A patch of protein surface that mixes greasy side chains with charged ones poses a double problem: a binder must cover the hydrocarbon without leaving polar groups buried and unpaired. The patch here is largely helical and belongs to a BolA/IbaG family iron-sulfur metabolism protein from Myxococcia. The binder is an antibody Fv, numbered sequentially along each chain. Every structure and binding outcome described is computed, not measured.

Target: MSVHLTTYSGDINDAIRTAITAKLPDAVVEVGGGGGHWTLVVTSAAFAGQSMLASHRLVMAAIAHLMAGDGAPVHAVDKLTTRTP

Starting design: VH: QVQLQESGPGLVKPSETLSLTCTVSGGSVSNADLSWIRQPPGKGLEWIGYIDDRRKTKYNPSLKSRVTISVDTAKNQFSLNLNSVTAADTAVYYCARSSPNDDDSSSEWTQMSVWGQGTPVTVSS VL: DIVMTQSPLSLPVTPGEPASMSCRSSQSRLDEDDFDLLDWYLQKPGQSPQLLIYLVSLRASGVSDRFSGSGSGTNFTLKISRVEAEDVGVYYCMQSDQIPYTFGPGTKVDIK

Here is the predicted structure of the unmutated complex.
């Protein structure tokens, strides 16, 4: 993990937000961490009535293309929190 | 490190109930989907069902009338009951867990990331 | 039920060479989000299945970067860039877009 990757990764924050809102249009996304260790808090009505795993899968599926491959802009999501509005 | 271990009788008579328990160590039955899968001898894998973190169940429709999955939080275990067994229920039975990694260094929130060793069950007179 | 098929059913391999296998679902992806829940499992001889790939293309923790997954719609591929002896076993794809979750019949990889 590189401590300094976070300070140079502002476009990655936007990529994450864009990917999630493309799948969950009402989502409010808080992106934290960096340097390969990202944290996400996602608020969406889509999580209502869903199990924790199903809610997490919706988010992870939305950003999977950003995580694929060795040069991927998102290396890991260390913590994911899903909430309803 | 999460580990799962199945336990239960290896031989069950036809028409009786198959009862298996999965003990979770290094992690919790809470905040997880807890699944059962089986594999008949020399054949592929068949999903039986799961119980989710809200304690709601989903079962394979082919087994739904005979299957119950339940959780004992105090013992950190979950169980499978399959009623009215026949020879067709002979298989190795696996438990599996899908959850947030109980270690805070992982984000792999996916189906059945941790499996038990499997326990063979024979249905015979 | 979504029927998963795999090809080939038997795949003899030579260590050091690449290998590729495919998985096909019986339904086209009508809702892209639901059909991307495609996993790959390896069952080594005498062992329980282990997760290799989830969400079509993401490697599970601890899985060698020799494994890669790809695909979309109804067609999915698992590749091994350089086969090693420890890769022997049966590779299963599984969809979890719809209940019941269903596995393919497996591709048995063996050293020839």
């Amino acid at each position: 993990m590189s401590v300094h990757l976070t300070t140079y990764s502002g476009d990655i924050n936007d990529a994450i937000r864009t990917a999630i809102t493309a799948k969950l249009p009402d989502a409010v996304v808080e992106v934290g961490g960096g340097g390969g260790h990202w944290t996400l808090v996602v608020t969406s009505a889509a999580f209502a009535g869903q199990s924790m795993l199903a809610s997490h899968r919706l988010v992870m599926a939305a950003i999977a293309h950003l995580m694929a491959g060795d040069g991927a802009p998102v290396h890991a999501v260390d913590k994911l929190t899903t909430r309803t509005p | 490190q999460v580990q799962l271990q199945e336990s239960g009788p290896g031989l069950v008579k036809p028409s009786e109930t198959l009862s298996l328990t999965c003990t979770v160590s290094g992690g919790s039955v809470s905040n997880a989907d807890l699944s059962w899968i089986r594999q008949p001898p020399g054949k592929g894998l068949e999903w039986i069902g799961y119980i989710d973190d809200r304690r709601k169940t989903k079962y394979n429709p082919s087994l739904k009338s005979r299957v119950t999955i339940s959780v004992d939080t105090a013992k950190n275990q979950f169980s499978l009951n399959l009623n009215s067994v026949t020879a067709a229920d002979t298989a190795v039975y696996y438990c599996a867990r899908s959850s947030p990694n109980d270690d805070d260094s992982s984000s792999e929130w996916t189906q059945m990331s941790v499996w038990g060793q499997g326990t063979p069950v024979t249905v015979s007179s | 039920d979504i029927v998963m098929t795999q090809s080939p059913l038997s795949l003899p391999v030579t260590p050091g060479e690449p290998a590729s296998m495919s998985c096909r679902s019986s339904q086209s992806r009508l809702d892209e989000d639901d059909f991307d829940l495609l996993d790959w499992y390896l069952q080594k001889p005498g062992q329980s299945p282990q997760l290799l790939i989830y969400l079509v293309s993401l490697r599970a923790s601890g899985v060698s970067d020799r494994f890669s997954g790809s695909g979309s719609g109804t067609n999915f591929t698992l590749k091994i860039s350089r086969v090693e002896a420890e890769d022997v076993g049966v590779y299963y794809c599984m969809q979890s877009d719809q209940i019941p979750y269903t596995f393919g019949p497996g591709t048995k990889v063996d050293i020839k």

The starting design sets its heavy-chain loops against target Ser51 through His56 and Val77, and its light-chain loops against target Arg57 through Met67. Each variant is built on the incumbent, the best design so far, and compared with it.

## Variant 1

The edits are heavy-chain arginine 55 to glycine and light-chain leucine 58 to lysine. Arg55 has no lasting contact, while Leu58 rests against target Met67. The binder ends up with far worse predicted binding. No reliable pose emerges, so a clash in character between charged lysine and nonpolar methionine is only a conjecture.

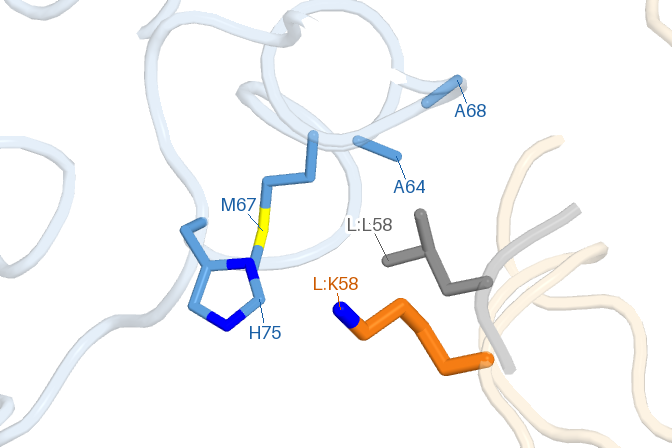
Light-chain leucine 58 to lysine near target Ala64, Met67, Ala68 and His75, with the old side chain gray, the new one orange and target residues blue. These views use one predicted model apiece and draw its polar contacts as dashes; the text goes by what most predictions agree on, which may be fewer bonds.

## Variant 2

Heavy-chain serine 98 to phenylalanine accompanies heavy-chain tryptophan 109 to methionine. Ser98 grazes target Leu53, and Trp109 lies against target Leu53 and His56. This pair is predicted to improve binding, and both edits enter the incumbent. Phe98 still only grazes target Leu53, and Met109 brushes target Val77, so the contacts do not explain the gain.

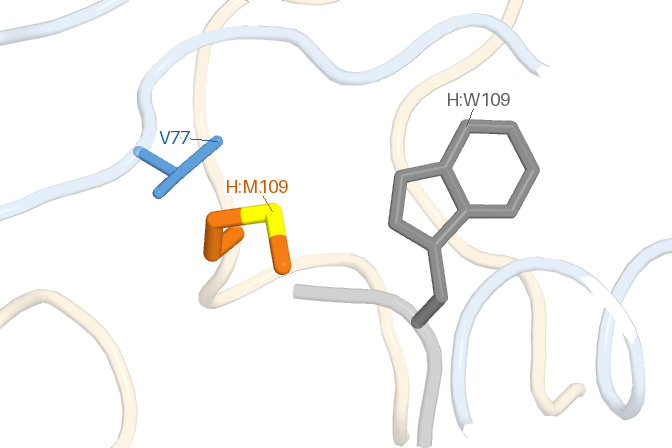
Heavy-chain tryptophan 109 to methionine near target Val77, with the old binder overlaid on the new pose.

## Variant 3

Heavy-chain proline 100, which contacts target Met52 and His56, becomes alanine, and light-chain tyrosine 54, which skims target Met60, becomes arginine. With these edits in place, predicted binding is weaker than the incumbent's. Ala100 keeps target His56 but loses Met52, while Arg54 stays marginal. Reduced nonpolar cover may be responsible, though the added charge could also matter.

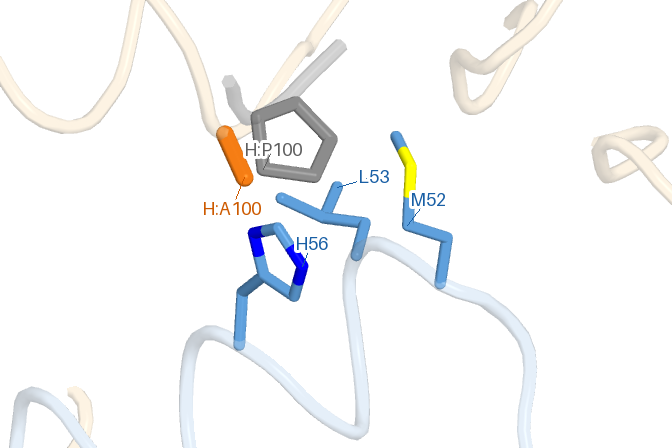
Heavy-chain proline 100 to alanine beside target Met52, Leu53 and His56.

## Variant 4

The edits are heavy-chain asparagine 101 to serine and light-chain aspartate 34 to glycine. Asn101 lightly touches target His56, Lys79 and Leu80, and Asp34 forms a salt bridge with target Lys23. Modelled binding ends up about as before, and the incumbent stays. Ser101 makes no steady contact and Gly34 loses the bridge, which seems dispensable, perhaps because water competes for exposed charges.

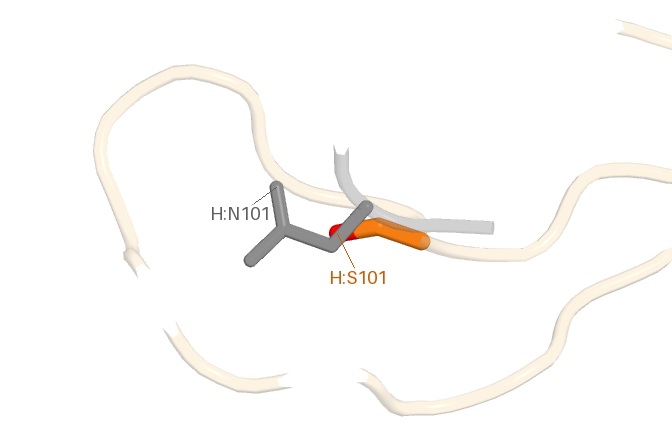
Heavy-chain asparagine 101 to serine, with the old binder overlaid on the new pose and no target residue near enough to draw.

## Variant 5

Consider heavy-chain asparagine 31 to isoleucine with light-chain leucine 55 to aspartate. Asn31 meets target Met52, and Leu55 covers target Met60 and Ala61. Predicted binding worsens greatly. The pose shifts, Ile31 hardly reaches target Met52, and Asp55 disengages. A carboxylate is probably a poor partner for methionine and alanine, which cannot replace the water it would shed.

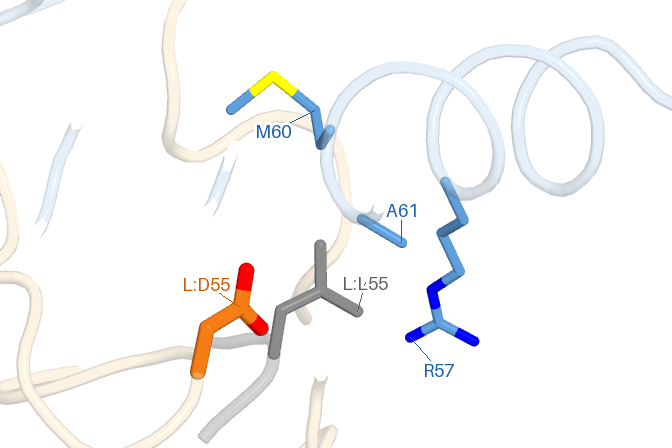
Light-chain leucine 55 to aspartate near target Arg57, Met60 and Ala61.

## Variant 6

Light-chain leucine 55 to phenylalanine is paired with light-chain leucine 58 to aspartate. In the incumbent, Leu55 covers target Met60 and Ala61, and Leu58 covers target Ala64 and Met67. With both replaced, computed binding is far weaker. In the altered pose, Phe55 retains only target Met60 and Asp58 holds nothing steadily, suggesting a poorer fit along this nonpolar stripe.

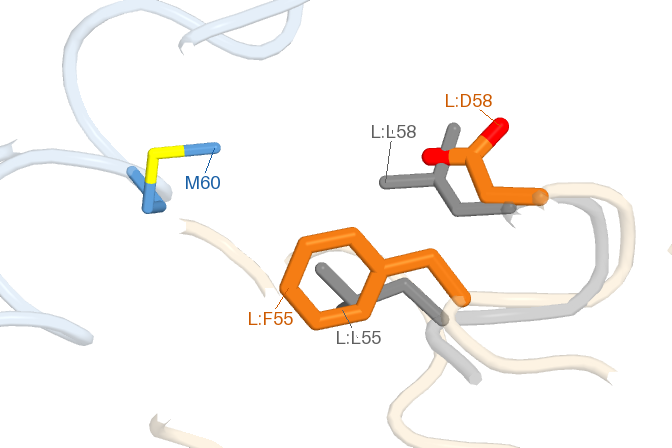
Light-chain leucine 55 to phenylalanine and leucine 58 to aspartate, with target Met60 and the old binder overlaid on the new pose.

## Variant 7

Heavy-chain arginine 54 becomes serine, and light-chain serine 96 becomes tryptophan. Arg54 hydrogen-bonds to the backbone of target Gly49 and lies along Gln50 and Ser51; Ser96 grazes target Arg57. The binder is expected to bind far worse. Trp96 reaches target Ala54 and Arg57, but Ser54 disengages, the pose moves, and heavy-chain Asp53 loses its hydrogen bond to the target Met52 backbone. The added bulk apparently cannot repay these polar losses and may help cause them.

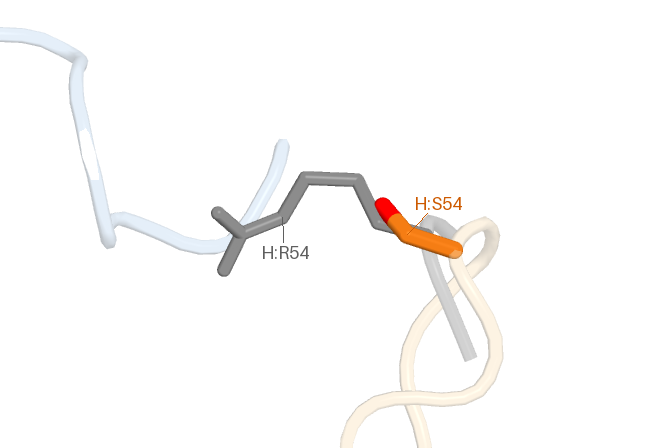
Heavy-chain arginine 54 to serine, with the old binder overlaid on the new pose and no target residue within drawing range.

## Variant 8

Consider heavy-chain aspartate 103 to asparagine with light-chain leucine 55 to tyrosine. Asp103 skims target Lys79, and Leu55 contacts target Met60 and Ala61. The pair worsens predicted binding. Asn103 loses touch, Tyr55 keeps only target Met60, and light-chain Leu58 leaves target Ala64 as the pose shifts. A flat ring may fit here less well than branched leucine.

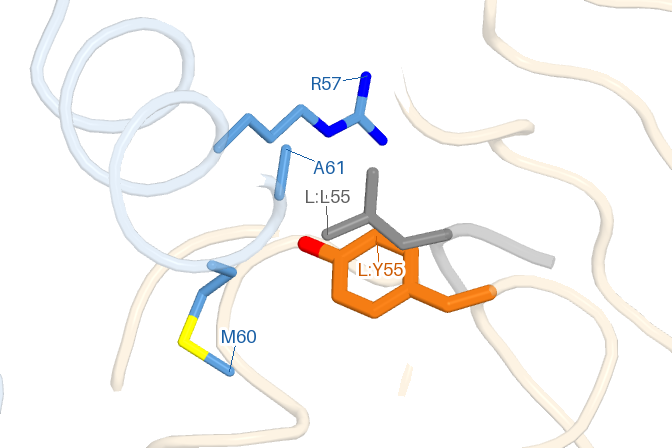
Light-chain leucine 55 to tyrosine near target Arg57, Met60 and Ala61.

## Variant 9

Light-chain aspartate 34, bridged to target Lys23, becomes glutamate, and light-chain leucine 58, against target Ala64 and Met67, becomes glutamine. With these edits, modelled binding is much weaker. Glu34 loses the bridge, and Gln58 keeps only target Met67. Because variant 4 tolerates losing that bridge, the polar amide at position 58 is the likelier cause.

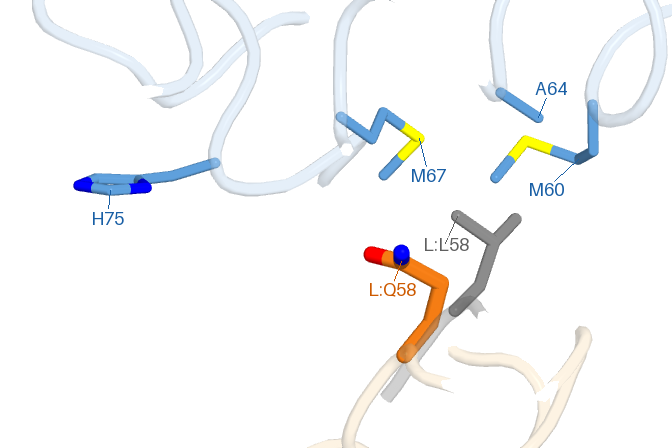
Light-chain leucine 58 to glutamine near target Met60, Ala64, Met67 and His75.

## Variant 10

The edits are heavy-chain glutamine 111 to isoleucine and light-chain serine 57 to leucine. Neither old residue contacts the target steadily. The binder ends up with better predicted binding, and both edits join the incumbent. Ile111 meets target Leu53, Leu57 spans target Ala64, His65 and Ala68, and light-chain Leu58 also gains target Ala68. Together they probably bury more nonpolar surface without sacrificing an existing contact.

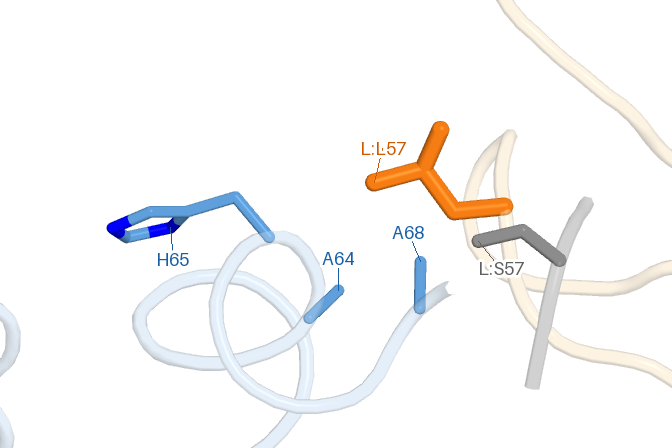
Light-chain serine 57 to leucine beside target Ala64, His65 and Ala68.

## Variant 11

Consider heavy-chain proline 100 to leucine with heavy-chain glutamate 108 to tyrosine. Pro100 touches target Met52, Leu53 and His56, and Glu108 touches target Ala76. Computed binding is essentially unchanged, so neither edit is kept. Tyr108 adds target His37 and Asp78, but Leu100 gives up target Met52, as does heavy-chain Asp53 with its hydrogen bond. Gains and losses may cancel.

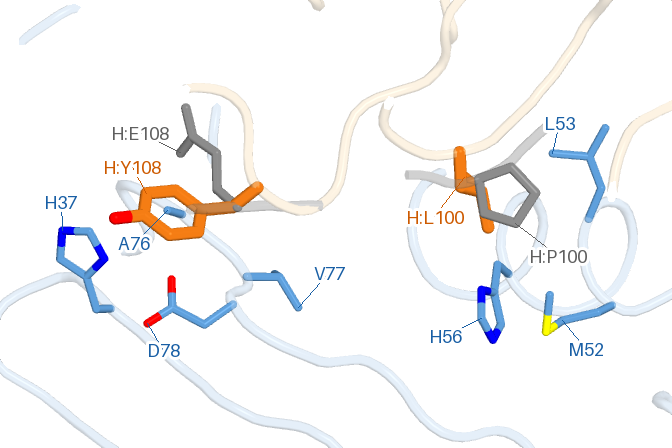
Heavy-chain glutamate 108 to tyrosine and proline 100 to leucine, with target His37, Met52, Leu53, His56, Ala76, Val77 and Asp78.

## Variant 12

Heavy-chain serine 107 to lysine accompanies light-chain leucine 58 to histidine. Ser107 brushes target Asp78, while Leu58 covers target Ala64, Met67 and Ala68. With this pair in place, predicted binding is far weaker. Lys107 forms no salt bridge, His58 keeps only target Met67, and light-chain Leu57 loses target His65. The polar ring seems ill suited to the alanine-rich surface.

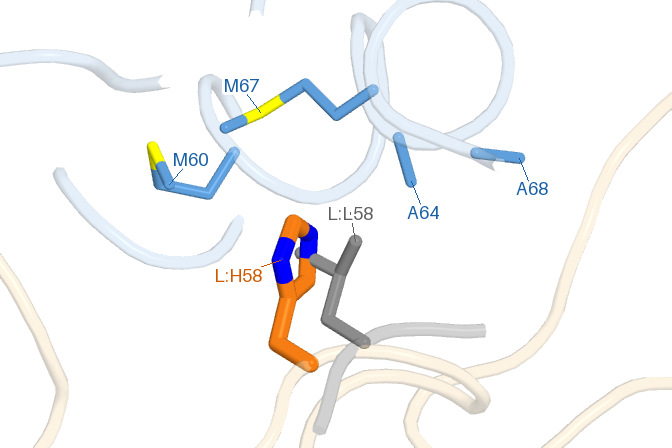
Light-chain leucine 58 to histidine near target Met60, Ala64, Met67 and Ala68.

## Variant 13

Heavy-chain serine 99, which grazes target Leu53, becomes lysine. Light-chain leucine 58, on target Ala64, Met67 and Ala68, becomes isoleucine. The binder is predicted to bind worse. Lys99 has no steady partner, Ile58 trades target Ala68 for Met60, and light-chain Leu57 again loses target His65. The loss is milder than with polar residues at 58, suggesting that hydrophobicity helps, although branching may matter too.

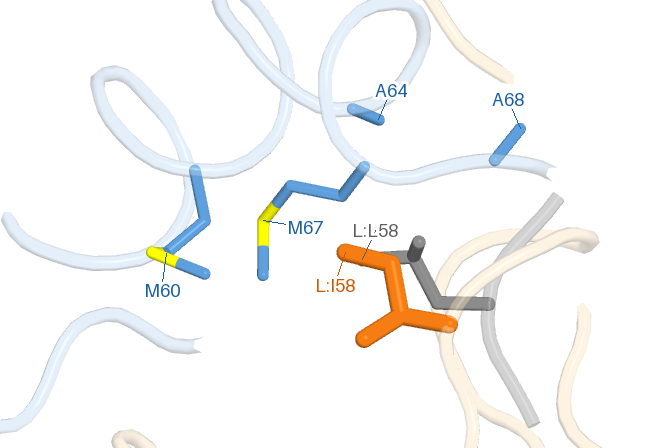
Light-chain leucine 58 to isoleucine near target Met60, Ala64, Met67 and Ala68.

## Variant 14

Consider light-chain leucine 55 to phenylalanine with light-chain leucine 57 to isoleucine. Leu55 meets target Met60 and Ala61, and Leu57 meets target Ala64, His65 and Ala68. Modelled binding declines. Yet Ile57 keeps the same partners, and Phe55 adds target Arg57 and Ala64. The contacts do not account for the loss; touching more residues need not mean fitting better.

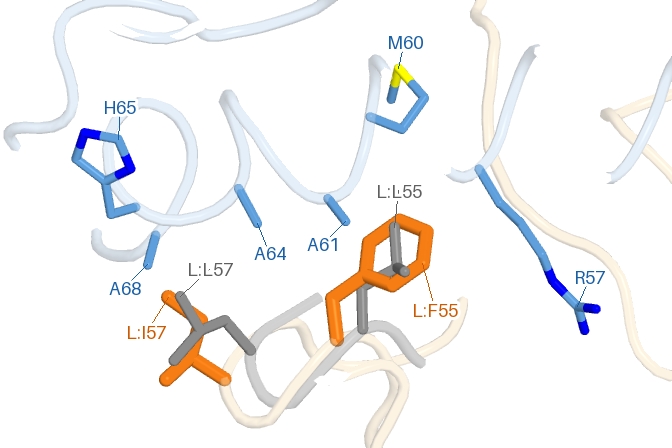
Light-chain leucine 55 to phenylalanine and leucine 57 to isoleucine, with target Arg57, Met60, Ala61, Ala64, His65 and Ala68.

## Variant 15

The edits are heavy-chain methionine 109 to tryptophan and light-chain leucine 37 to glutamine. Met109 now contacts target His56, Val77, Lys79 and Leu80, with a backbone-to-backbone hydrogen bond to Val77. Leu37 leans on target Arg57. With these edits, predicted binding is stronger, and both pass into the incumbent.

Trp109 keeps the backbone bond, hydrogen-bonds to target His56 and trades target Lys79 for Met60. Gln37 hydrogen-bonds to both the side chain and backbone of target Arg57, which also gains a salt bridge from light-chain Asp39. Heavy-chain Asp33 gains a hydrogen bond to target Ser51, although heavy-chain Ile111 leaves target Leu53. Better polar pairing plausibly explains the gain. The return of tryptophan also cautions against crediting methionine for variant 2.

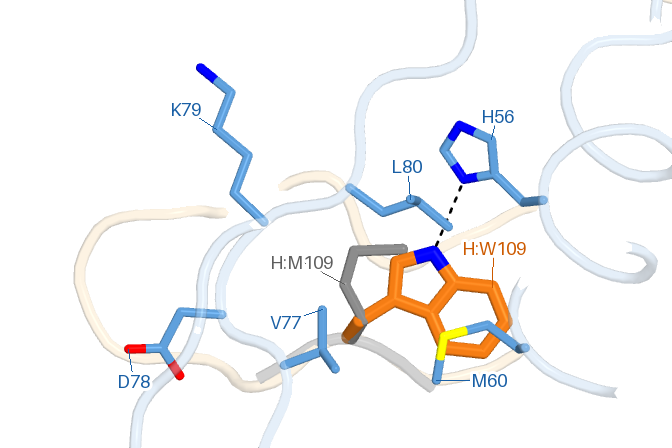
Heavy-chain methionine 109 to tryptophan among target His56, Met60, Val77, Asp78, Lys79 and Leu80.

## Variant 16

Heavy-chain aspartate 33 becomes proline, and light-chain aspartate 36 becomes lysine. Asp33 hydrogen-bonds to target Ser51 and touches Leu53; Asp36 forms a salt bridge with target Lys23 and touches Ala61. Expected binding ends up far worse. The pose shifts, Pro33 keeps only target Leu53, and Lys36 disengages. The lost hydrogen bond and repulsion between the lysines may both contribute.

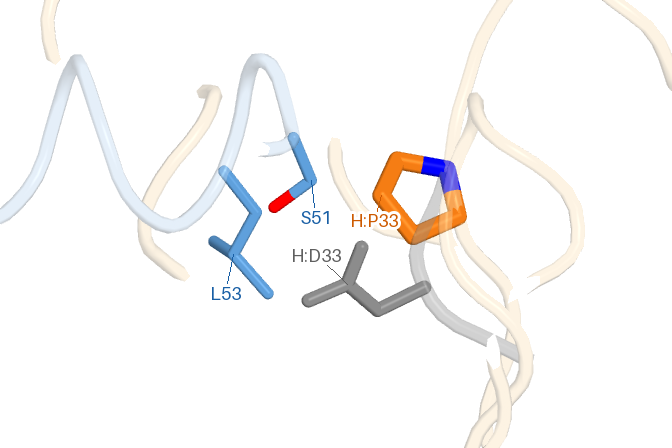
Heavy-chain aspartate 33 to proline beside target Ser51 and Leu53.

## Variant 17

Consider heavy-chain aspartate 33 to valine with light-chain leucine 58 to tryptophan. Asp33 engages target Ser51 and Leu53, and Leu58 engages target Ala64 and Met67. Predicted binding falls sharply. In a displaced pose, Val33 only skims target Met52 and Leu53, and Trp58 retains just target Met67. Valine cannot replace the side-chain hydrogen bond, and tryptophan is probably too bulky.

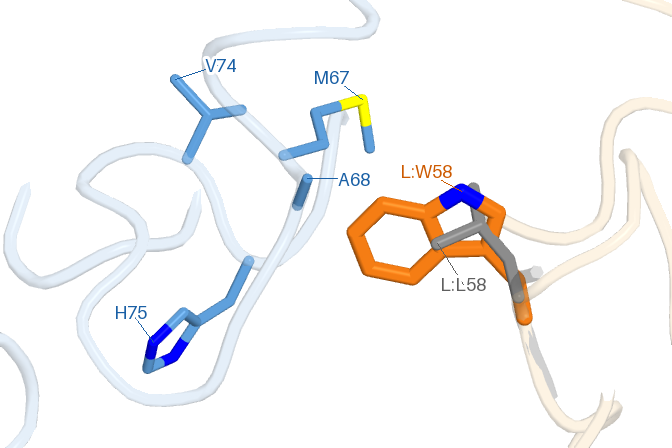
Light-chain leucine 58 to tryptophan near target Met67, Ala68, Val74 and His75, with the old binder overlaid on the new pose.

## Variant 18

Heavy-chain aspartate 104, which has no lasting contact, becomes serine, and heavy-chain serine 107, which brushes target Asp78, becomes tyrosine. With both in place, computed binding is weaker. Ser104 remains unengaged and Tyr107 remains marginal, so the contacts offer no explanation.

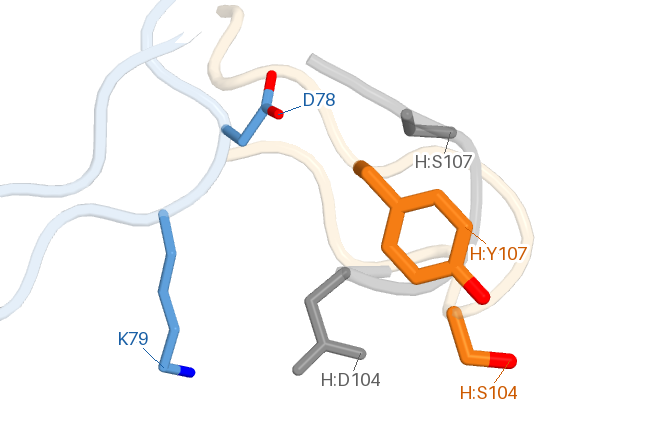
Heavy-chain serine 107 to tyrosine and aspartate 104 to serine near target Asp78 and Lys79.

## The resulting design

Variant 15 is the best overall, with a confidently modelled interface and far better predicted binding than the start. It carries heavy-chain Phe98 and Ile111 and light-chain Gln37 and Leu57, with heavy-chain Trp109 restored.

Final design: VH: QVQLQESGPGLVKPSETLSLTCTVSGGSVSNADLSWIRQPPGKGLEWIGYIDDRRKTKYNPSLKSRVTISVDTAKNQFSLNLNSVTAADTAVYYCARFSPNDDDSSSEWTIMSVWGQGTPVTVSS VL: DIVMTQSPLSLPVTPGEPASMSCRSSQSRLDEDDFDQLDWYLQKPGQSPQLLIYLVLLRASGVSDRFSGSGSGTNFTLKISRVEAEDVGVYYCMQSDQIPYTFGPGTKVDIK

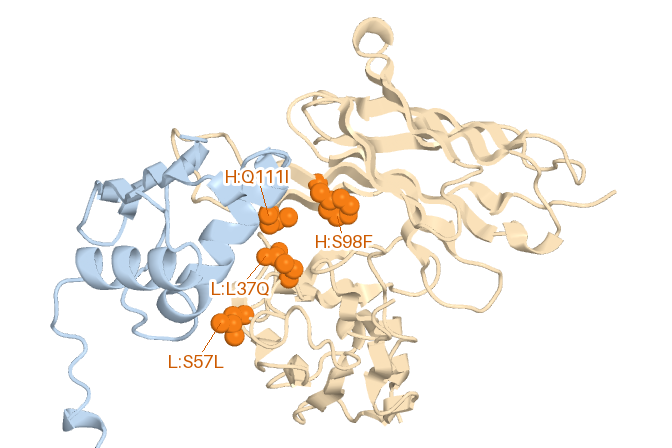
The final complex, with the target pale blue, the binder pale orange and side chains that differ from the start as orange spheres.

Because every variant pairs its edits, preferences at single positions remain inferences. The predictions favor leucines at light-chain 55, 57 and 58, covering the target's helical stripe from Met60 to Ala68. They favor polar partners for target Arg57, supplied by light-chain Gln37 and Asp39, with heavy-chain Ile111 alongside, and an acid at light-chain 36 facing target Lys23.

The favored heavy chain places Trp109 against target His56, Met60, Val77 and Leu80, and compact, nonpolar Pro100 against target Met52, Leu53 and His56. Its Asp33 and Asp53 hydrogen-bond to target Ser51 and the Met52 backbone, respectively. The predictions argue against charged, polar or aromatic replacements at light-chain 55 and 58, against reversing the charge at light-chain 36, and against giving up the hydrogen bonds around target Ser51 for extra hydrocarbon.